This site on a fibronectin-binding protein from Paracoccaceae asks an antibody to handle several kinds of chemistry at once. Its strands and loops expose backbone groups that can form hydrogen bonds, while aromatic and aliphatic side chains lie among aspartates and arginines. A binder has to cover the nonpolar surface without leaving the neighboring polar groups stripped of water and unpaired.

Target sequence: MDKFRRGMLVALAALPLVQGAQAQGVGLSGAYVAYGLNPDGSAYQGDVTIIHAGQSVAMTWRIGNDTYRGEGTLEGRVLSVNWGDGQPVIYVVMPNGALHGTWADGTALEKLVPD

Starting antibody Fv: VH: QVQLVQSGAEVKKPGASVKVSCKASGYTITNANLSWVRQAPGQGLEWMGVIDPEGDTKYAQKLQGRVTMTTDTSTSTAYMELRSLRSDDTAVYYCARNGFPIKGVWGQGTTVTVSS VL: DIQMTQSPSSLSASVGDRVTITCRASEDISRFLSWYQQKPGKAPKLLIYAASTLQTGVPSRFSGSGSGTDFTLTISSLQPEDFATYYCQQSNRGYTFGQGTKLEIK

A model of the two together, with the target as the first chain:
Amino acid sequence: MDKFRRGMLVALAALPLVQGAQAQGVGLSGAYVAYGLNPDGSAYQGDVTIIHAGQSVAMTWRIGNDTYRGEGTLEGRVLSVNWGDGQPVIYVVMPNGALHGTWADGTALEKLVPD
Amino acid sequence: QVQLVQSGAEVKKPGASVKVSCKASGYTITNANLSWVRQAPGQGLEWMGVIDPEGDTKYAQKLQGRVTMTTDTSTSTAYMELRSLRSDDTAVYYCARNGFPIKGVWGQGTTVTVSS
Amino acid sequence: DIQMTQSPSSLSASVGDRVTITCRASEDISRFLSWYQQKPGKAPKLLIYAASTLQTGVPSRFSGSGSGTDFTLTISSLQPEDFATYYCQQSNRGYTFGQGTKLEIK
Repeated sequence: MDKFRRGMLVALAALPLVQGAQAQGVGLSGAYVAYGLNPDGSAYQGDVTIIHAGQSVAMTWRIGNDTYRGEGTLEGRVLSVNWGDGQPVIYVVMPNGALHGTWADGTALEKLVPD
Repeated sequence: QVQLVQSGAEVKKPGASVKVSCKASGYTITNANLSWVRQAPGQGLEWMGVIDPEGDTKYAQKLQGRVTMTTDTSTSTAYMELRSLRSDDTAVYYCARNGFPIKGVWGQGTTVTVSS
Repeated sequence: DIQMTQSPSSLSASVGDRVTITCRASEDISRFLSWYQQKPGKAPKLLIYAASTLQTGVPSRFSGSGSGTDFTLTISSLQPEDFATYYCQQSNRGYTFGQGTKLEIK
């Protein structure tokens, strides 16, 4: 009768699905701390959430009060994410689970460390 | 190619409401925070509020429940409604994709005139 | 709301001058500070973000510095097209603007 019992746990169902995605060995779903360098070399820090299903990746950045969302594709160890300005953010997935990337057409850097 | 195109000028009487639209092209409206900013004649820029990609909002304290900001993802359009208009709400209203590192994109502005 | 105070409110300068505009935040905003230029009848134009990073296409005579509560916009050699009003904006909590600095060319 009640798949809404699972839906009654809407927030909790989302939490188990996030945990289940982490357990699926896809490796990218979860929370990260972003450590970045702007084009002028100045540093920034933020939080990133990744949702990874199949080849598709959705990312949310929170940097200061700003929130950004992007969607992209993981092919092998290369993640390419479009965040709405025509130039993608490109990450390499490192063996330790961190993501090392670049944005602003290669002039800025960003590292994502699992939280 | 990212653009924000706003609805046309409005003339309103005190006590009315106005709803300004802001259509995004070149991206999905929910890819970044979107702010609304107004500027009264001869005055500075005044931040009104922001709507985030999840539809959550934060408004400037001064506008205390007179303002509602929404998005319609299917049309890639944001809306700002200001209620209980007063003459000091006469201003140019802008939507702006928040100026984070790569691009600062502003709409062309919408003039709202509130007069008796 | 975080208050942003610009100084001076207006200034006059000659072509070629070095111009400095300051902005003070009412609380620590880290480097979440932008500078905008606005000419009459136009939407604001982003010049600098993250306190010191120059927006693409902005002339290198513009520079920004600071962190925490005190920030500076500098124009190293003023040009005739730099006549405008300049605003700082914090984006640490909300997106409040300074009151503006009107730059007039002598």

All structures and outcomes here come from a model that predicts structure, and none has been tested experimentally. Numbering runs sequentially along each chain rather than following an antibody scheme. Binder residues are marked heavy or light, and all others belong to the target. Each candidate is made from, and compared with, the best design so far, called the reference.

## Candidate 1: light Y49D

The framework swap light Y49D has a negative predicted effect, so the starting design remains the reference. Light Tyr49 only grazes Asn38 and Pro39, and the model cannot place the aspartate variant reliably. An added negative charge near Asp40 may be unwelcome, but there is no dependable structure to support that reading.

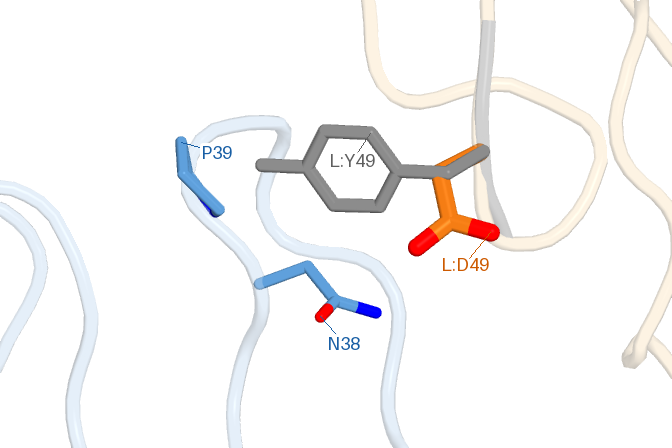
Light Y49D is laid onto the earlier design's pose beside Asn38 and Pro39, with the old side chain gray, the new one orange and target residues blue. Only one of the repeated predictions is pictured each time, with dashes for its possible hydrogen bonds; a bond that most other predictions lack is treated as absent in the text.

## Candidate 2: heavy P101N and I102H

With heavy P101N and I102H in CDR-H3, the modelled interface improves, and both swaps enter the reference. Heavy Pro101 rests against Trp103, whereas the asparagine reaches Trp83 as well. Heavy Ile102 lies against Trp83 and Asp85, and the histidine trades the aspartate for Tyr68. Flat amide and imidazole groups may suit this aromatic patch, though neither swap can be credited alone.

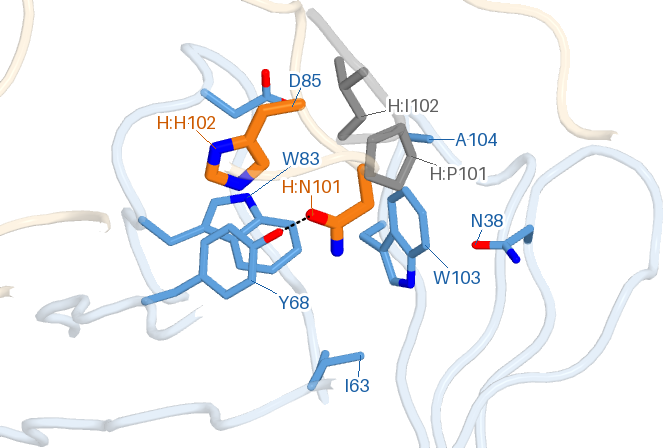
Heavy P101N and I102H appear among target residues including Tyr68, Trp83, Asp85 and Trp103.

## Candidate 3: heavy T30A

Heavy T30A, in CDR-H1, makes the design less likely to bind, by the model, and is dropped. Threonine and alanine alike make only marginal contact with Arg69. Next door, however, heavy Asn31 loses its side-chain hydrogen bond to the Arg69 backbone, while heavy Phe100 gains packing against Tyr68. The threonine may act indirectly, by holding its neighbor in position.

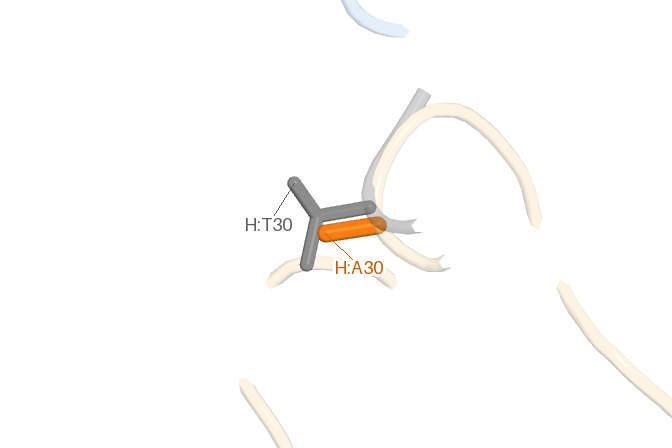
Heavy T30A is shown with no target residue close enough to draw.

## Candidate 4: heavy G99L and F100Y

Combining heavy G99L and F100Y in CDR-H3 has a strongly negative predicted effect, and the reference stands. Beforehand, heavy Gly99 brushes Asp66 and Tyr68, and the backbone of heavy Phe100 hydrogen-bonds to Tyr68. Afterward, no reliable pose emerges. Leucine could crowd the loop, or the added hydroxyl could lack a partner, but the two effects cannot be separated.

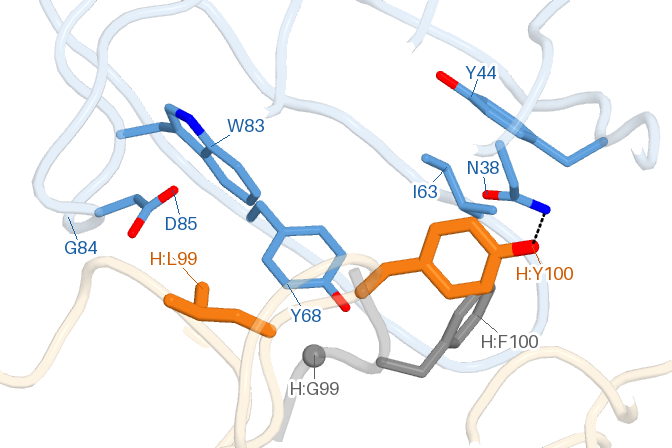
Heavy G99L and F100Y are drawn with target residues including Tyr44, Ile63, Tyr68 and Trp83.

## Candidate 5: heavy N101P and H102G

The modelled interface deteriorates with heavy N101P and H102G, so neither is kept. The restored proline still meets Trp83 and Trp103, but glycine makes no lasting contact where the histidine lies against Tyr68 and Trp83. Elsewhere in CDR-H3, the heavy Gly99 backbone gains a hydrogen bond to Tyr68, and heavy Phe100 settles against Tyr68 and Trp83. Lost histidine packing plausibly outweighs these gains, although the proline may share responsibility.

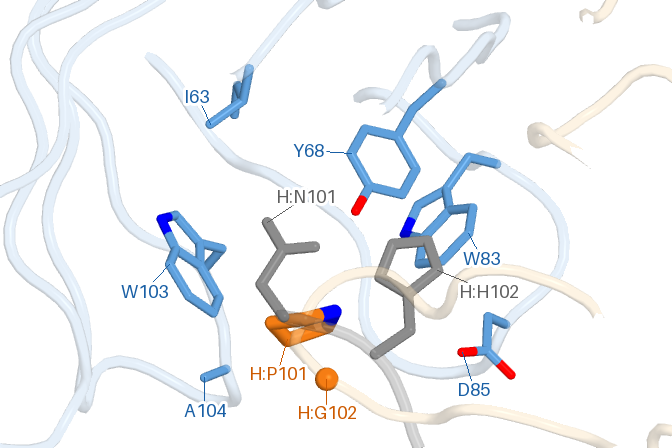
Heavy N101P and H102G are shown near Tyr68, Trp83, Asp85 and Trp103.

## Candidate 6: light Y95F

For light Y95F, in CDR-L3, the predicted effect is negative, and tyrosine stays. Light Tyr95 lies against Asn65 and hydrogen-bonds to both the Asn65 backbone and Asp66. Phenylalanine preserves the packing but has no hydroxyl to make those bonds. The light Thr53 backbone also loses its bond to Asp40. Since new contacts from heavy Asn33 and heavy Phe100 do not compensate, the hydroxyl appears to matter.

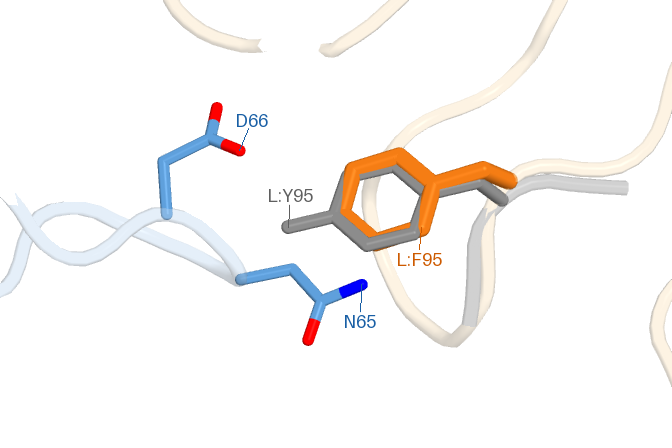
Light Y95F is shown beside Asn65 and Asp66.

## Candidate 7: light F32L

Light F32L, in CDR-L1, leaves the modelled interface about as good as before, and the reference keeps phenylalanine. The ring covers Ile63 and Gly64, whereas leucine only skims Gly64. Meanwhile heavy Tyr27 gains contact with Gly84, and heavy Phe100 with Tyr68. These gains may offset the loss, or a bulky nonpolar side chain may be all this position needs.

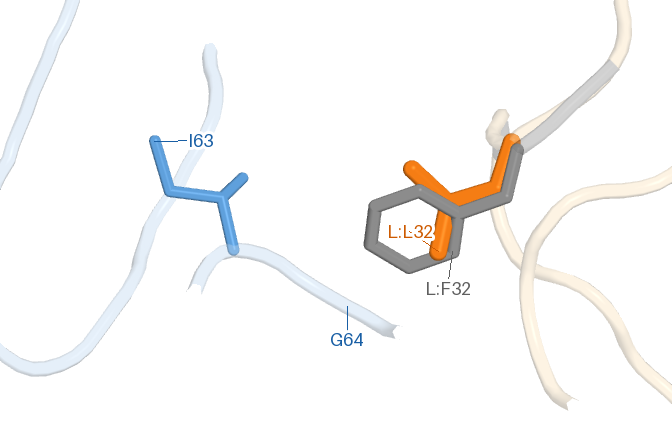
Light F32L is drawn next to Ile63 and Gly64.

## Candidate 8: light R31N

By the model, the design with light R31N is more likely to bind, and it becomes the reference. The long CDR-L1 arginine makes only glancing contact with Ser42 and Ala43. Asparagine instead hydrogen-bonds to the Ala43 backbone, and light Asn92 gains a backbone-to-backbone bond with Asn65. A short, neutral amide seems better matched to this exposed stretch of strand.

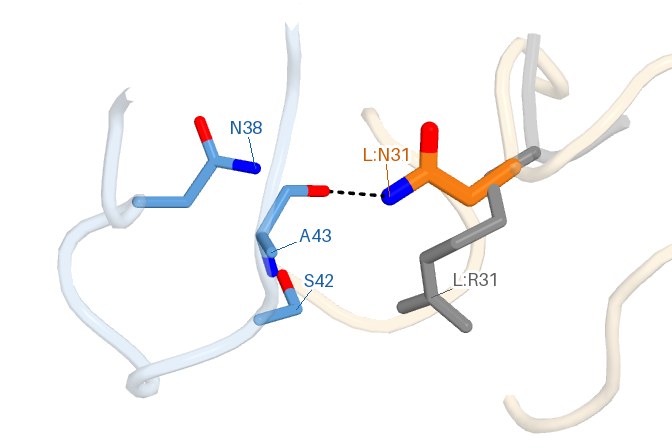
Light R31N appears with Asn38, Ser42 and Ala43.

## Candidate 9: light F32T and T53H

Together, light F32T in CDR-L1 and T53H in CDR-L2 have a negative predicted effect and are set aside. The small threonine gives up the ring's packing against Ile63 and Gly64. The histidine retains a hydrogen bond to Asp40, but leans on that residue where light Thr53 leans on Pro39. Heavy-chain contacts shift too: among other changes, heavy Glu54 gains a salt bridge to Arg62, while heavy Asn33 loses its hold on Thr67. Lost ring packing is a plausible cause, but neither swap is isolated.

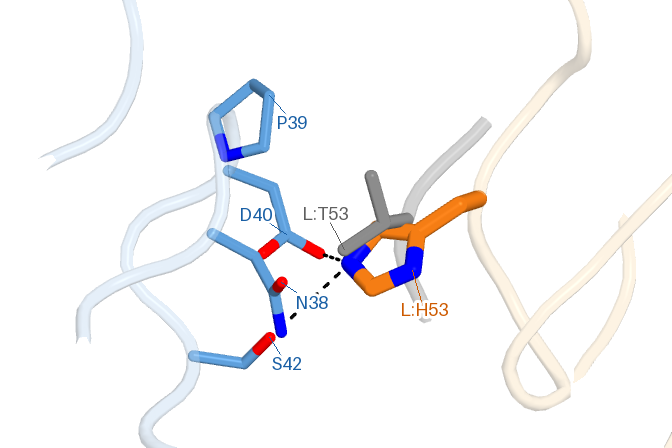
Light T53H is shown with Asn38, Pro39, Asp40 and Ser42.

## Candidate 10: heavy N33Q

The modelled interface deteriorates sharply with heavy N33Q, in CDR-H1, so asparagine is retained. Glutamine keeps the hydrogen bond to the Asn65 backbone, along with backbone pairing and packing at Thr67, and even adds contact with Asp66. Farther away, heavy Arg97 gains a bond to the Gly84 backbone, and light Asn92 loses its backbone bond with Asn65. The extra methylene may displace that target loop, but the contacts do not explain so large a setback.

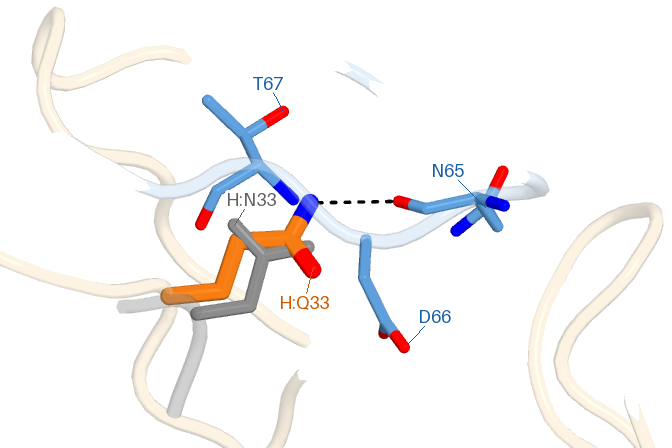
Heavy N33Q is drawn alongside Asn65, Asp66 and Thr67.

## Candidate 11: light T53V

Light T53V, in CDR-L2, has a strongly positive predicted effect and is carried into the reference. Threonine touches Pro39 and hydrogen-bonds to Asp40. Valine, similar in shape but with a methyl in place of the hydroxyl, gives up that bond and fits against Asn38, Pro39 and Asp40. Heavy Asn101 also picks up contact with Trp103. Close nonpolar packing seems worth more here than a hydrogen bond for which water can compete.

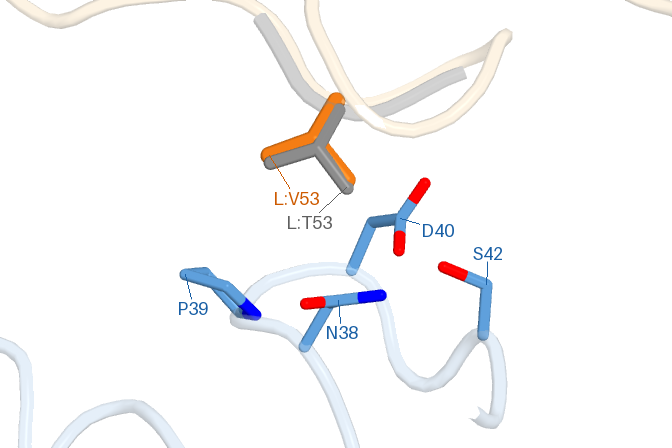
Light T53V appears beside Asn38, Pro39, Asp40 and Ser42.

## Candidate 12: light N31D

With light N31D, the design is far less likely to bind, by the model, and the reference is unchanged. The asparagine's hydrogen bond to the Ala43 backbone gives way to a faint contact. Light Ser91 and light Asn92 both lose their backbone bonds with Asn65, although heavy Glu54 gains a salt bridge to Arg62. Aspartate is about the same size but charged and unable to donate a hydrogen bond, which suggests a need for a compact donor.

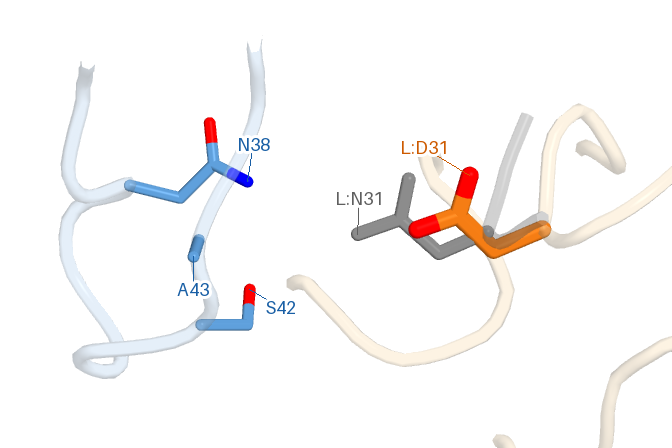
Light N31D is shown near Asn38, Ser42 and Ala43.

## Candidate 13: light Y95Q

The predicted effect of light Y95Q is strongly negative, and the swap is discarded. Glutamine scarcely reaches Asn65 and reproduces neither the tyrosine's packing there nor its hydrogen bonds to Asn65 and Asp66. Light Asn92 loses its bond with Asn65, heavy Tyr27 leaves Gly84, and heavy Asn101 shifts from Trp103 to Asp85. A flexible polar side chain apparently cannot stand in for a hydroxyl held on a rigid ring.

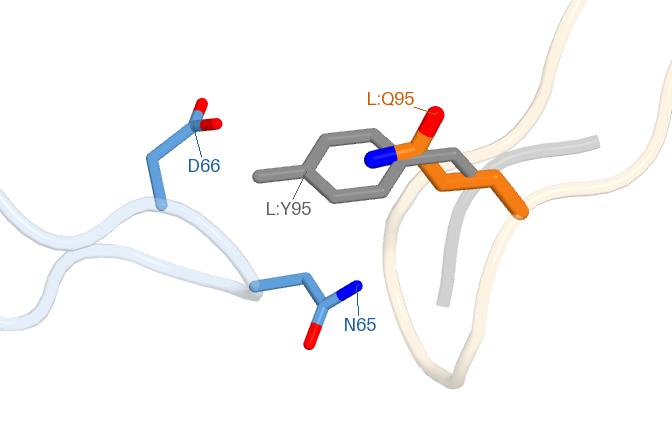
Light Y95Q is drawn with Asn65 and Asp66.

## Candidate 14: heavy N31K

When heavy N31K is made in CDR-H1, the modelled interface deteriorates, so the reference holds. Lysine keeps the backbone pairing with Arg69, and adds a salt bridge to Glu71 and a hydrogen bond to the Asn82 backbone. It forfeits the asparagine's side-chain bond to the Arg69 backbone and its packing against Trp83 and Gly84, and heavy Tyr27 loses Gly84 too. The amide's close fit seems more valuable than the new charge pair.

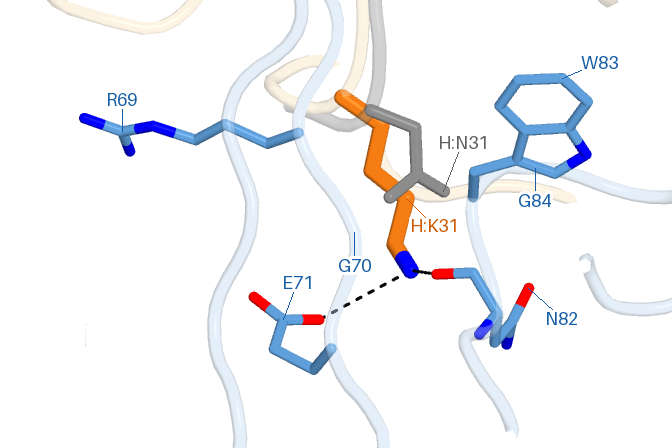
Heavy N31K appears among target residues including Arg69, Glu71, Asn82, Trp83 and Gly84.

## Candidate 15: light Y95R

Light Y95R leaves the design much less likely to bind, by the model, and is not adopted. Arginine forms a salt bridge with Asp66 but abandons the tyrosine's packing and hydrogen bond at Asn65. Heavy Asn33 and heavy Glu54 gain polar contacts, while heavy Asn31 comes away from Trp83 and Gly84, and light Phe32 from Ile63. Matching the charge of Asp66 appears to be a poor substitute for fitting against Asn65.

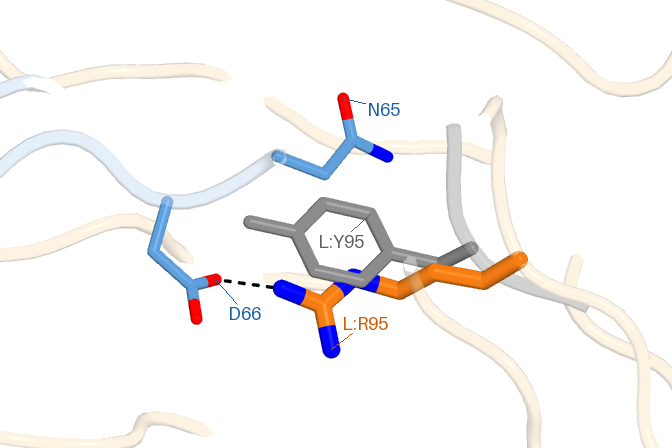
Light Y95R is shown next to Asn65 and Asp66.

## Candidate 16: light F32P

The modelled interface deteriorates greatly with light F32P, and phenylalanine remains. Proline makes no stable target contact in place of the ring's packing against Ile63 and Gly64. The bonds from light Asn31 to Ala43 and from light Asn92 to Asn65 also disappear, despite polar gains at heavy Asn33 and heavy Glu54. Because leucine is tolerated here, the damage may come from proline's smaller reach and its constraint on the CDR-L1 backbone.

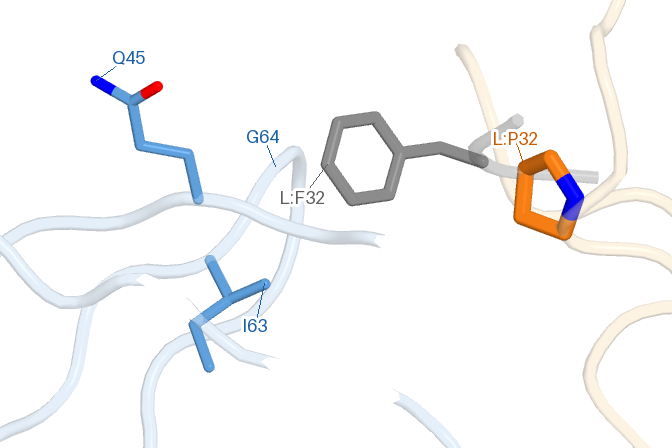
Light F32P is drawn near Gln45, Ile63 and Gly64.

## Candidate 17: heavy N31D

Heavy N31D has a large negative predicted effect and is not carried forward. Aspartate retains only the backbone pairing with Arg69, losing the side-chain bond there and the packing against Trp83 and Gly84. Heavy Asn33 and heavy Phe100 add contacts around Asp66, but light Val53 loses Pro39 and light Asn92 loses Asn65. A likely reason is that a carboxylate cannot donate the amide's hydrogen bond and is costly to bury.

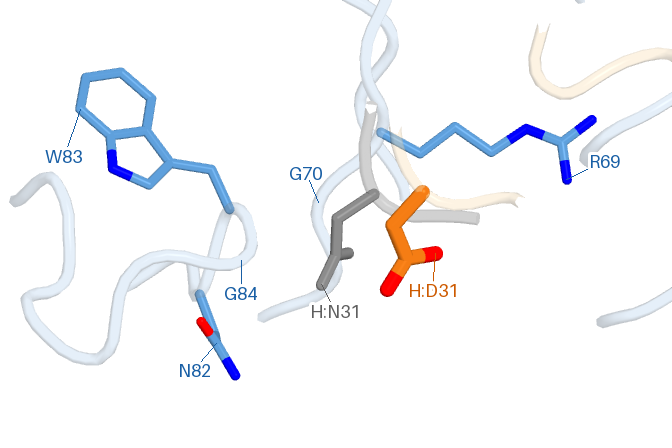
Heavy N31D is shown with Arg69, Gly70, Asn82, Trp83 and Gly84.

## The resulting design

The best design overall is candidate 11, which carries heavy P101N and I102H together with light R31N and T53V. By the model, it is far more likely to bind than the starting antibody, and its interface is predicted with confidence.

Final sequence: VH: QVQLVQSGAEVKKPGASVKVSCKASGYTITNANLSWVRQAPGQGLEWMGVIDPEGDTKYAQKLQGRVTMTTDTSTSTAYMELRSLRSDDTAVYYCARNGFNHKGVWGQGTTVTVSS VL: DIQMTQSPSSLSASVGDRVTITCRASEDISNFLSWYQQKPGKAPKLLIYAASVLQTGVPSRFSGSGSGTDFTLTISSLQPEDFATYYCQQSNRGYTFGQGTKLEIK

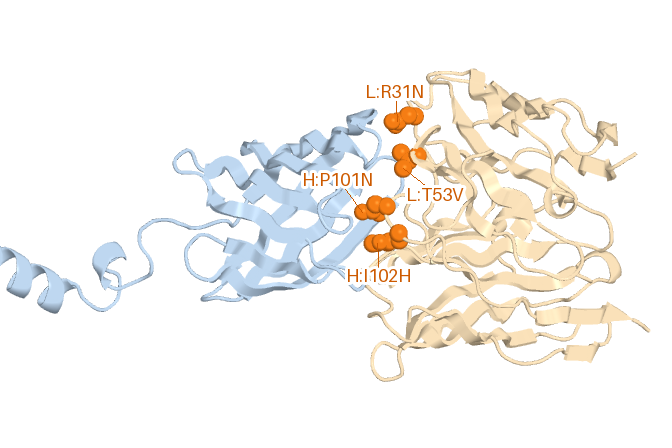
The whole final complex shows the target in pale blue and the binder in pale orange, with side chains that differ from the start as orange spheres.

## What this target wants

The predictions favor neutral side chains of just the length needed to hydrogen-bond to the target's backbone. Heavy Asn31 does this at Arg69, heavy Asn33 at Asn65, and light Asn31 at Ala43. Light Tyr95 appears to need both its ring and its hydroxyl to engage Asn65 and Asp66, while the nearby CDR-L3 backbone also bonds to Asn65.

Around these anchors, the model prefers close packing. It favors a small nonpolar side chain, light Val53, against Asn38 through Asp40, and a bulky one, light Phe32 or a leucine, near Gly64. In CDR-H3, heavy Phe100 lies against Tyr44 and Ile63, and heavy Asn101 and heavy His102 are favored as a pair beside Tyr68, Trp83 and Trp103.

The predictions argue against aspartate at heavy 31, light 31 or light 49, against lengthening heavy Asn33 or trimming heavy Thr30, and against proline at light 32. Enlarging heavy Gly99 and heavy Phe100 together is also strongly disfavored. At heavy 31 and light 95, a new salt bridge is not predicted to repay the loss of a snug fit and a hydrogen bond to the target's backbone.